# Antibody design against a Sporolactobacillus DNA-packaging protein

Target (residues unprefixed): MSEPNELMTLDELKTRLGITDDSQNDKLQIDLDDAVAEACDWCHRDFYDSDGNPAMPEPIKKGITLLIKIDQSADPADAAVISESIGGMSQTFSADPTARYGRVHALWKPYRKVRFV

Starting Fv (heavy chain H: and light chain L:, each numbered sequentially): VH: DVQLQESGPSLVKPSQTLSLTCSVTGDSYGSDIWSWIRKFPGNRLEYMGYVDYDGDTYYNPSLKSRISITRDTSKNQYYLDLNSVTTEDTATYYCANYSGRYWGQGTLVTVSA VL: DIVLTQSPATLSVTPGNSVSLSCRASQSIGVRLHWYQQKSHESPRLLIKYAYLRRSGIPSRFRGRGRGTRFRLSINSVETEDFGMYFCQQDKSEPLTFGGGTKLEIK

Folding the sequences together gives this model.
Amino acid sequence: MSEPNELMTLDELKTRLGITDDSQNDKLQIDLDDAVAEACDWCHRDFYDSDGNPAMPEPIKKGITLLIKIDQSADPADAAVISESIGGMSQTFSADPTARYGRVHALWKPYRKVRFV
Amino acid sequence: DVQLQESGPSLVKPSQTLSLTCSVTGDSYGSDIWSWIRKFPGNRLEYMGYVDYDGDTYYNPSLKSRISITRDTSKNQYYLDLNSVTTEDTATYYCANYSGRYWGQGTLVTVSA
Amino acid sequence: DIVLTQSPATLSVTPGNSVSLSCRASQSIGVRLHWYQQKSHESPRLLIKYAYLRRSGIPSRFRGRGRGTRFRLSINSVETEDFGMYFCQQDKSEPLTFGGGTKLEIK
Repeated sequence: MSEPNELMTLDELKTRLGITDDSQNDKLQIDLDDAVAEACDWCHRDFYDSDGNPAMPEPIKKGITLLIKIDQSADPADAAVISESIGGMSQTFSADPTARYGRVHALWKPYRKVRFV
Repeated sequence: DVQLQESGPSLVKPSQTLSLTCSVTGDSYGSDIWSWIRKFPGNRLEYMGYVDYDGDTYYNPSLKSRISITRDTSKNQYYLDLNSVTTEDTATYYCANYSGRYWGQGTLVTVSA
Repeated sequence: DIVLTQSPATLSVTPGNSVSLSCRASQSIGVRLHWYQQKSHESPRLLIKYAYLRRSGIPSRFRGRGRGTRFRLSINSVETEDFGMYFCQQDKSEPLTFGGGTKLEIK
């Protein structure tokens, strides 16, 4: 059994996603923990205050929710379909993972540090 | 995803400069911080330093002024120079991003007369 | 410098049994403690970030815990693929440091 993170609860995630049942809790917890770790890594910091209490900002949580939504909606065939169907006009943007997460990174950027001081 | 590959000489003579290149390919979530880590015989790991996305560097004080980490963003490469090597610098050298999510395969560098 | 002391240095275990690896910091590092696995002839593999956040693709039998100066990595029902070296690393304070490692080997 995985240990749940303290920074963003499964209930918070489920509320933001509009999920009311418990049928996918184990999978959602795994996805949440990985997304929390991704936010910390991208920002080069943890989100605990100086007293050691969880203090994750709302924009970070919004970005985590969006990241999970993006990853859940990714059809493995989407990039291939776009490149074959459109004749290349928008396939670079659709196939570019950095562009896919641009909204997530915009939410996180104000909290990004180079190193922990 | 992101792939890192170290390249450079496998044998360096004492008092010379060890120079390594890390080539980065694949996707990235924007700017990253690029690190060098080495593993000595006996499984001891040492964090050598990094270069951040502004070009600012951090160097482990144990390496004093012998170390230089630089980057060329147009080539997606970053570099390690370690001056005045001794046999104590024999190690496997890794490039990695700061978070430790991506690592190169490592390259063994032997310092021997 | 923050010293990370890992114990035991070597841990012999029969597959199917559970183990716990210790990492102790010389001063408080909050949750800024990360766990790596390194098998022979492989690069380090990140298992756990920030004491307990298991990364995607890491089996659920790996569990991290701890805060401050005392940290543990648990492996429930060790599998043959789990044998190798385990390192803790901190990034609370420069210089960034690794523990001396624990070798997990077959009994």

All structures and binding outcomes here are computed predictions, not measurements.

## H:S28H, H:S99Q and L:R54N

Problem: What follows from these replacements in CDR-H1, CDR-H3 and CDR-L2?

Solution: The modelled interface deteriorates sharply, so the starting design remains the incumbent. H:S99 rests against D41 and L:R54 against S2, while H:S28 has no stable partner. The candidate cannot be placed reliably, and no single replacement can be blamed.

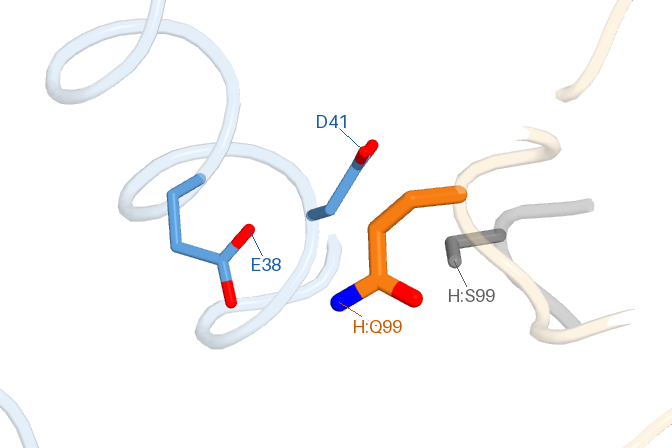
H:S99Q near E38 and D41, with the old side chain gray, the new one orange and target residues blue. Throughout, dashed lines are the polar contacts of just the one model drawn; the discussion ignores those that don't recur across predictions.

## H:S31G, H:Y53D and L:V31P

Problem: How does this candidate, altered in CDR-H1, CDR-H2 and CDR-L1, fare?

Solution: It is dropped, as the modelled interface deteriorates greatly. In the incumbent, the H:S31 backbone hydrogen-bonds to R112, H:Y53 lies against R112 and V114, and L:V31 meets Y48. The candidate has no dependable pose, though lost packing or altered loop shape may contribute.

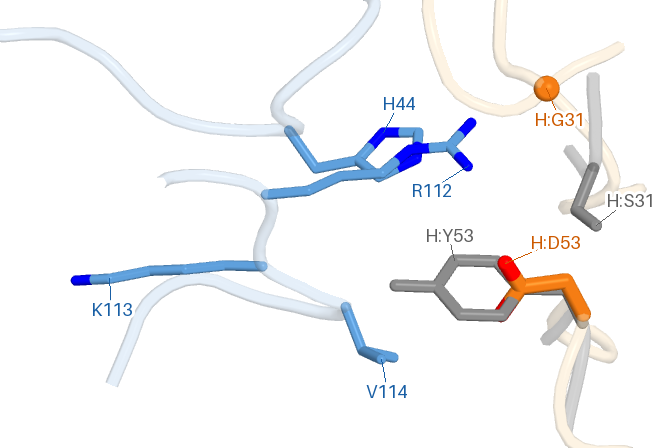
H:Y53D and H:S31G, laid onto the earlier pose, near H44, R112, K113 and V114.

## L:S56G

Problem: What happens when this CDR-L2 position loses its side chain?

Solution: The modelled interface improves greatly, making this the incumbent. Glycine gives up serine's packing on D34 but keeps the backbone hydrogen bond to it. Meanwhile, L:V31 gains contact with D46 and L:Y50 with D41. Added flexibility may let the light chain settle more closely.

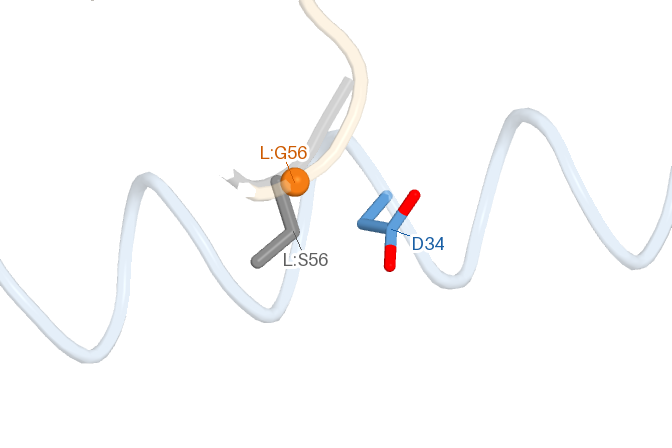
L:S56G beside D34, with the old binder laid onto the new pose.

## L:R32K

Problem: Can lysine stand in for arginine in CDR-L1?

Solution: The modelled interface deteriorates markedly, and arginine stays. Where arginine packs against D46, lysine forms a salt bridge but also approaches the positive K113. L:Y50 gains R45 but loses its packing and hydrogen bond with D41, and L:L53 leaves D33. These costs plausibly outweigh the new bridge.

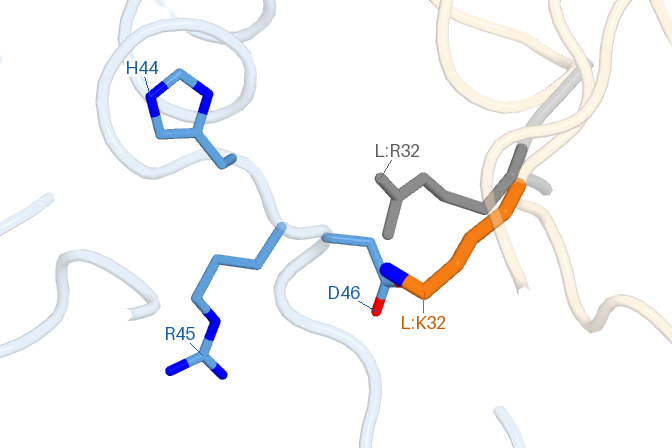
L:R32K near H44, R45 and D46.

## H:R101D

Problem: What does reversing this CDR-H3 charge do?

Solution: A steep deterioration of the modelled interface leaves the incumbent in place. Arginine forms a salt bridge with E38, whereas the aspartate candidate finds no reliable pose. The acidic patch of D34, E38 and D41 probably repels another carboxylate.

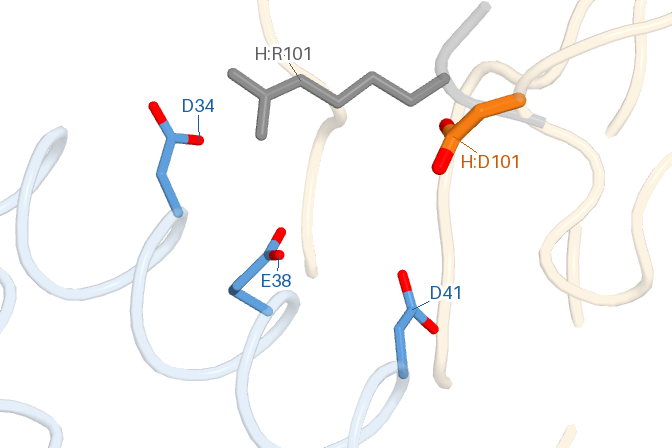
H:R101D near D34, E38 and D41.

## H:S99R, L:R32N and L:Y50K

Problem: What comes of redistributing positive charge across CDR-H3, CDR-L1 and CDR-L2?

Solution: The modelled interface deteriorates severely, and the candidate is set aside. The binder sits differently: H:R99 grazes I30 instead of meeting D41, and L:N32 loses D46. L:K50 pairs with D34 and touches A37, abandoning tyrosine's hydrogen bonds and packing around C40, D41 and D46. The individual effects cannot be separated.

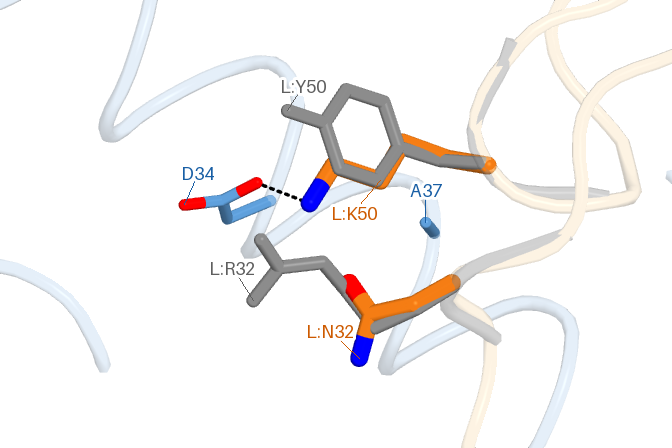
L:Y50K and L:R32N with D34 and A37, the old binder laid onto the new pose.

## H:I33E, H:Y98R and H:S99A

Problem: How do a new acid in CDR-H1 and arginine and alanine in CDR-H3 perform together?

Solution: This candidate becomes the incumbent, since the modelled interface improves. H:E33 adds a hydrogen bond to the packing isoleucine had with H44. Tyrosine had no lasting contact, but H:R98 lies against H44 and hydrogen-bonds to it and to the D41 backbone. H:A99 still rests on D41. The polar network probably helps, though the credit belongs to the set.

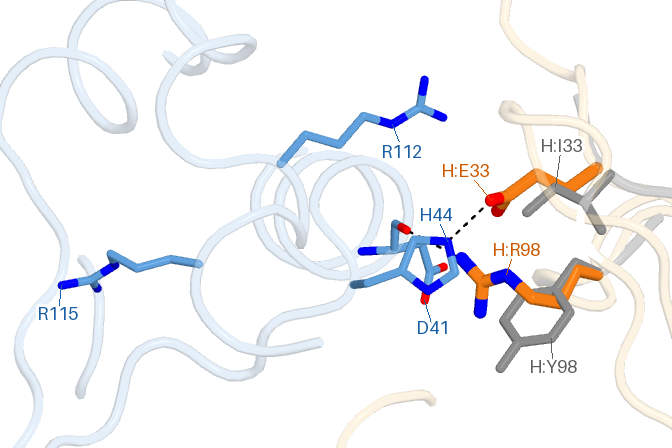
H:Y98R and H:I33E among D41, H44, R112 and R115.

## H:R98S

Problem: What if this CDR-H3 arginine shrinks to serine?

Solution: The modelled interface deteriorates heavily, so H:R98 is kept. Serine loses the bonds to D41 and H44 and only brushes R115. As the pose shifts, H:Y29 and H:R101 gain contacts, but H:E33 stops packing on H44 and L:R55 leaves A37 and E38. Arginine's reach seems to steady this arrangement.

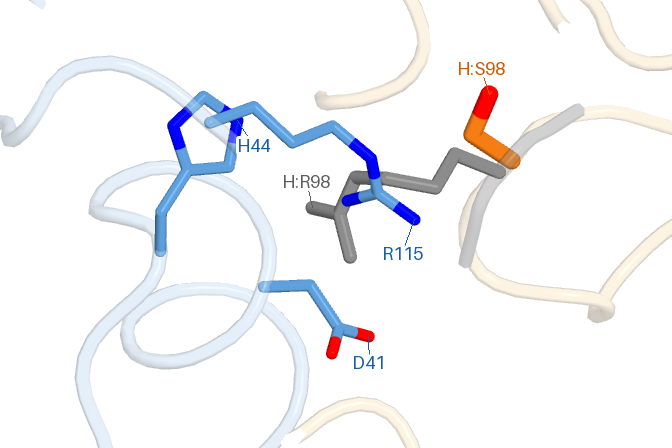
H:R98S near D41, H44 and R115.

## L:Y52M

Problem: How does methionine compare with tyrosine at this CDR-L2 position?

Solution: The modelled interface is essentially unchanged, and the incumbent stands. Tyrosine lies against P4 and N5 and hydrogen-bonds to Y48, while methionine only skims N5 and Y48. Those contacts apparently contribute little.

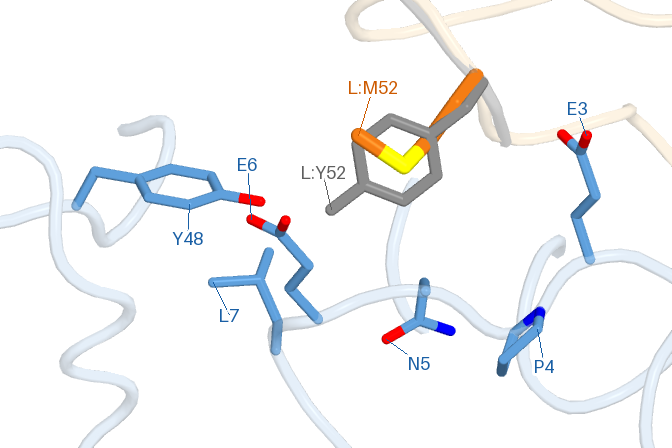
L:Y52M beside target residues E3 to L7 and Y48.

## H:R98F and H:A99T

Problem: What do an aromatic ring and a branched neighbour bring to CDR-H3?

Solution: Neither is kept, because the modelled interface deteriorates sharply. H:T99 meets D41 as alanine does, but H:F98 cannot make arginine's side-chain hydrogen bonds and only grazes D41, H44 and R115. Given the serine result, losing arginine is the likelier cause, although threonine may contribute.

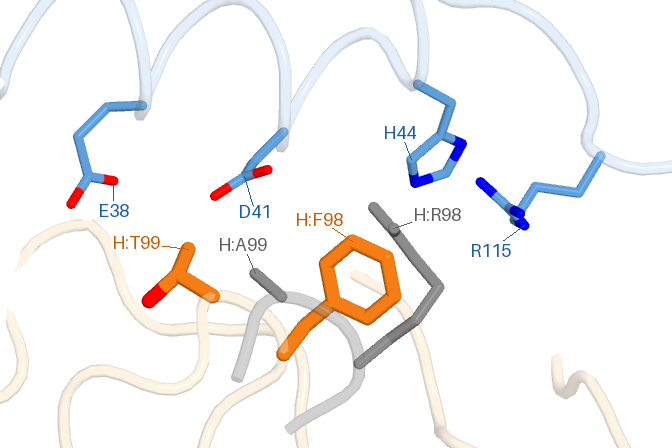
H:R98F and H:A99T near E38, D41, H44 and R115.

## H:Y53F, L:R55H and L:G56L

Problem: What results from altering CDR-H2 and CDR-L2 together?

Solution: The modelled interface holds roughly level, so the incumbent continues. H:F53 keeps R112 and adds V114, and L:L56 packs against D34 while retaining the backbone bond. L:H55 trades salt bridges with D34, E38 and D41 for a hydrogen bond to D34. H:R101 now pairs with D41, which may compensate.

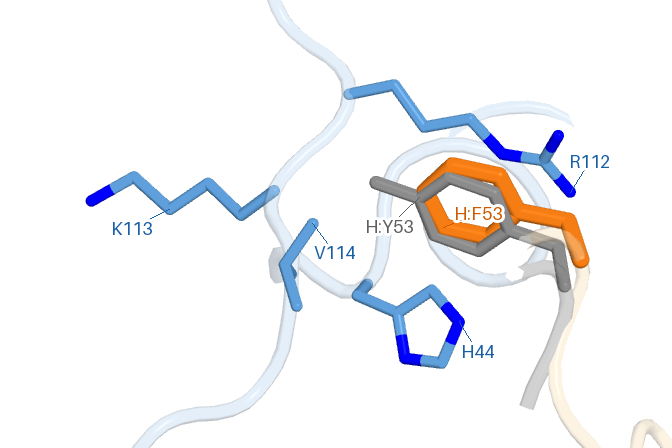
H:Y53F near H44, R112, K113 and V114.

## L:K49R

Problem: Does it matter which basic residue occupies this framework position?

Solution: Little changes in the modelled interface, and lysine stays. Arginine preserves the D41 salt bridge and adds packing on A37. New contacts with R115 accompany the loss of H:R98's hydrogen bond to H44. Either side chain seems to supply the charge that suits D41.

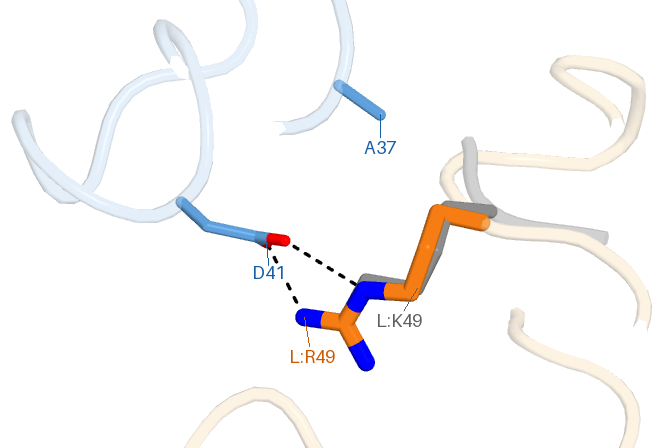
L:K49R beside A37 and D41.

## H:Y50D and L:R32I

Problem: How does an acid in CDR-H2 combine with a hydrophobic residue in CDR-L1?

Solution: The modelled interface improves, giving a new incumbent. Tyrosine only brushed H44, but H:D50 forms a salt bridge with R115, as does H:E33 in the shifted pose. L:I32 maintains the packing on D46 without a charge. H:Y53 leaves R112, and H:R98 exchanges its hydrogen bonds for packing against R115, despite their like charges. The acids around R115 may explain the gain, but neither replacement is tested alone.

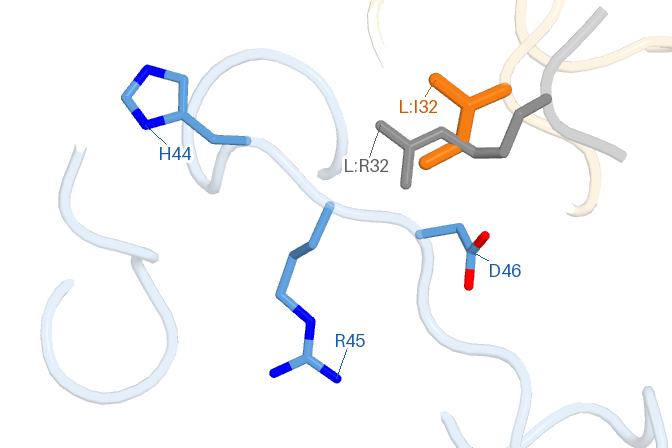
L:R32I near H44, R45 and D46.

## H:S28F, L:V31T and L:D91S

Problem: What is the effect of these replacements in CDR-H1, CDR-L1 and CDR-L3?

Solution: With the modelled interface about the same, none is adopted. H:F28 skims P97 just as serine does. L:T31 hydrogen-bonds to D46 and keeps Y48, but loses valine's contact with P4. L:S91 removes an acid near D41, while L:Y52 loses its bond to the backbone of target L7. Gains and losses may cancel.

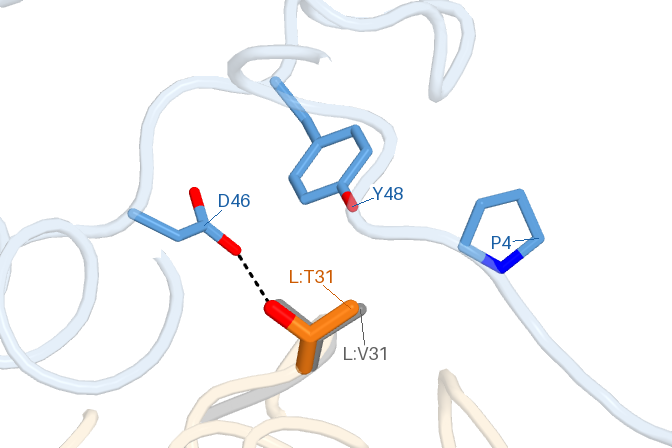
L:V31T among P4, D46 and Y48.

## H:Y29F

Problem: What happens without this CDR-H1 hydroxyl?

Solution: The modelled interface barely moves, and tyrosine is retained. It nestles against E38, L67 and Y101 and hydrogen-bonds to D71, whereas phenylalanine has no persistent contact. H:E33 gains a salt bridge with R112, but the contacts do not fully explain why the loss costs so little.

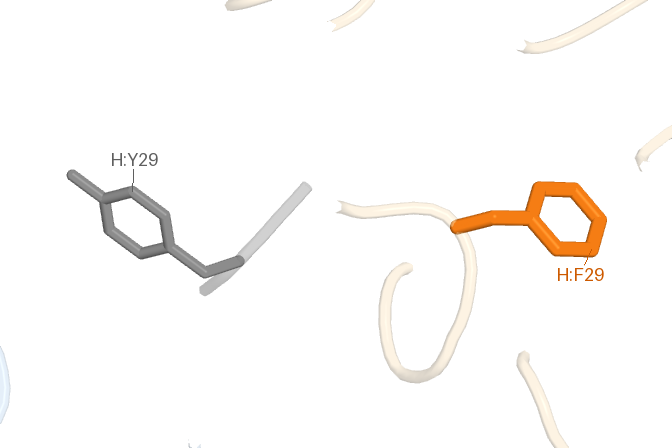
H:Y29F, with the old binder laid onto the new pose and no target residue close enough to draw.

## The final design

The best design carries H:I33E, H:Y50D, H:Y98R, H:S99A, L:R32I and L:S56G. Its modelled interface is confidently placed and improves greatly on the start.

Final sequence: VH: DVQLQESGPSLVKPSQTLSLTCSVTGDSYGSDEWSWIRKFPGNRLEYMGDVDYDGDTYYNPSLKSRISITRDTSKNQYYLDLNSVTTEDTATYYCANRAGRYWGQGTLVTVSA VL: DIVLTQSPATLSVTPGNSVSLSCRASQSIGVILHWYQQKSHESPRLLIKYAYLRRGGIPSRFRGRGRGTRFRLSINSVETEDFGMYFCQQDKSEPLTFGGGTKLEIK

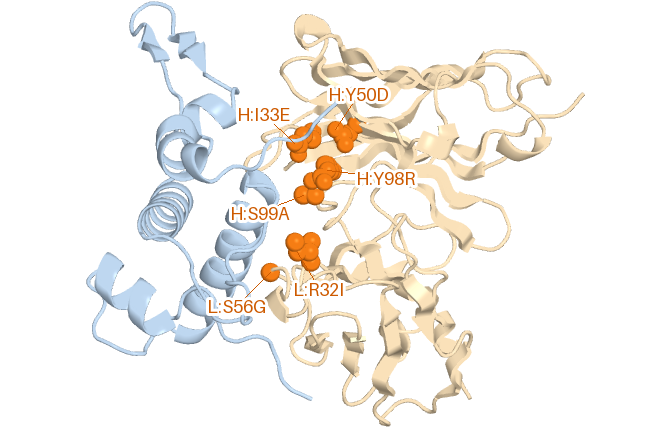
The final complex, with the target pale blue, the binder pale orange and side chains that differ from the start as orange spheres.

## What this target wants

The predictions favor positive charge facing the acidic helix, with H:R101 meeting E38 and D41, and lysine or arginine at L:49 meeting D41. Around the target's R115 they favor acids: H:E33, H:D50 and L:E94.

Between these regions, the preferred residues are a long arginine at H:98, a small H:A99 against D41, and L:Y50 packing and hydrogen-bonding around C40 and D41. L:I32 covers D46, and glycine outperforms serine at L:56, where the backbone binds D34. Methionine at L:52 and phenylalanine at H:29 are tolerated.

The predictions argue against aspartate at H:101, serine at H:98 and lysine at L:32, and, less certainly, phenylalanine at H:98. A new salt bridge is no assurance of better predicted binding when neighbouring contacts are lost.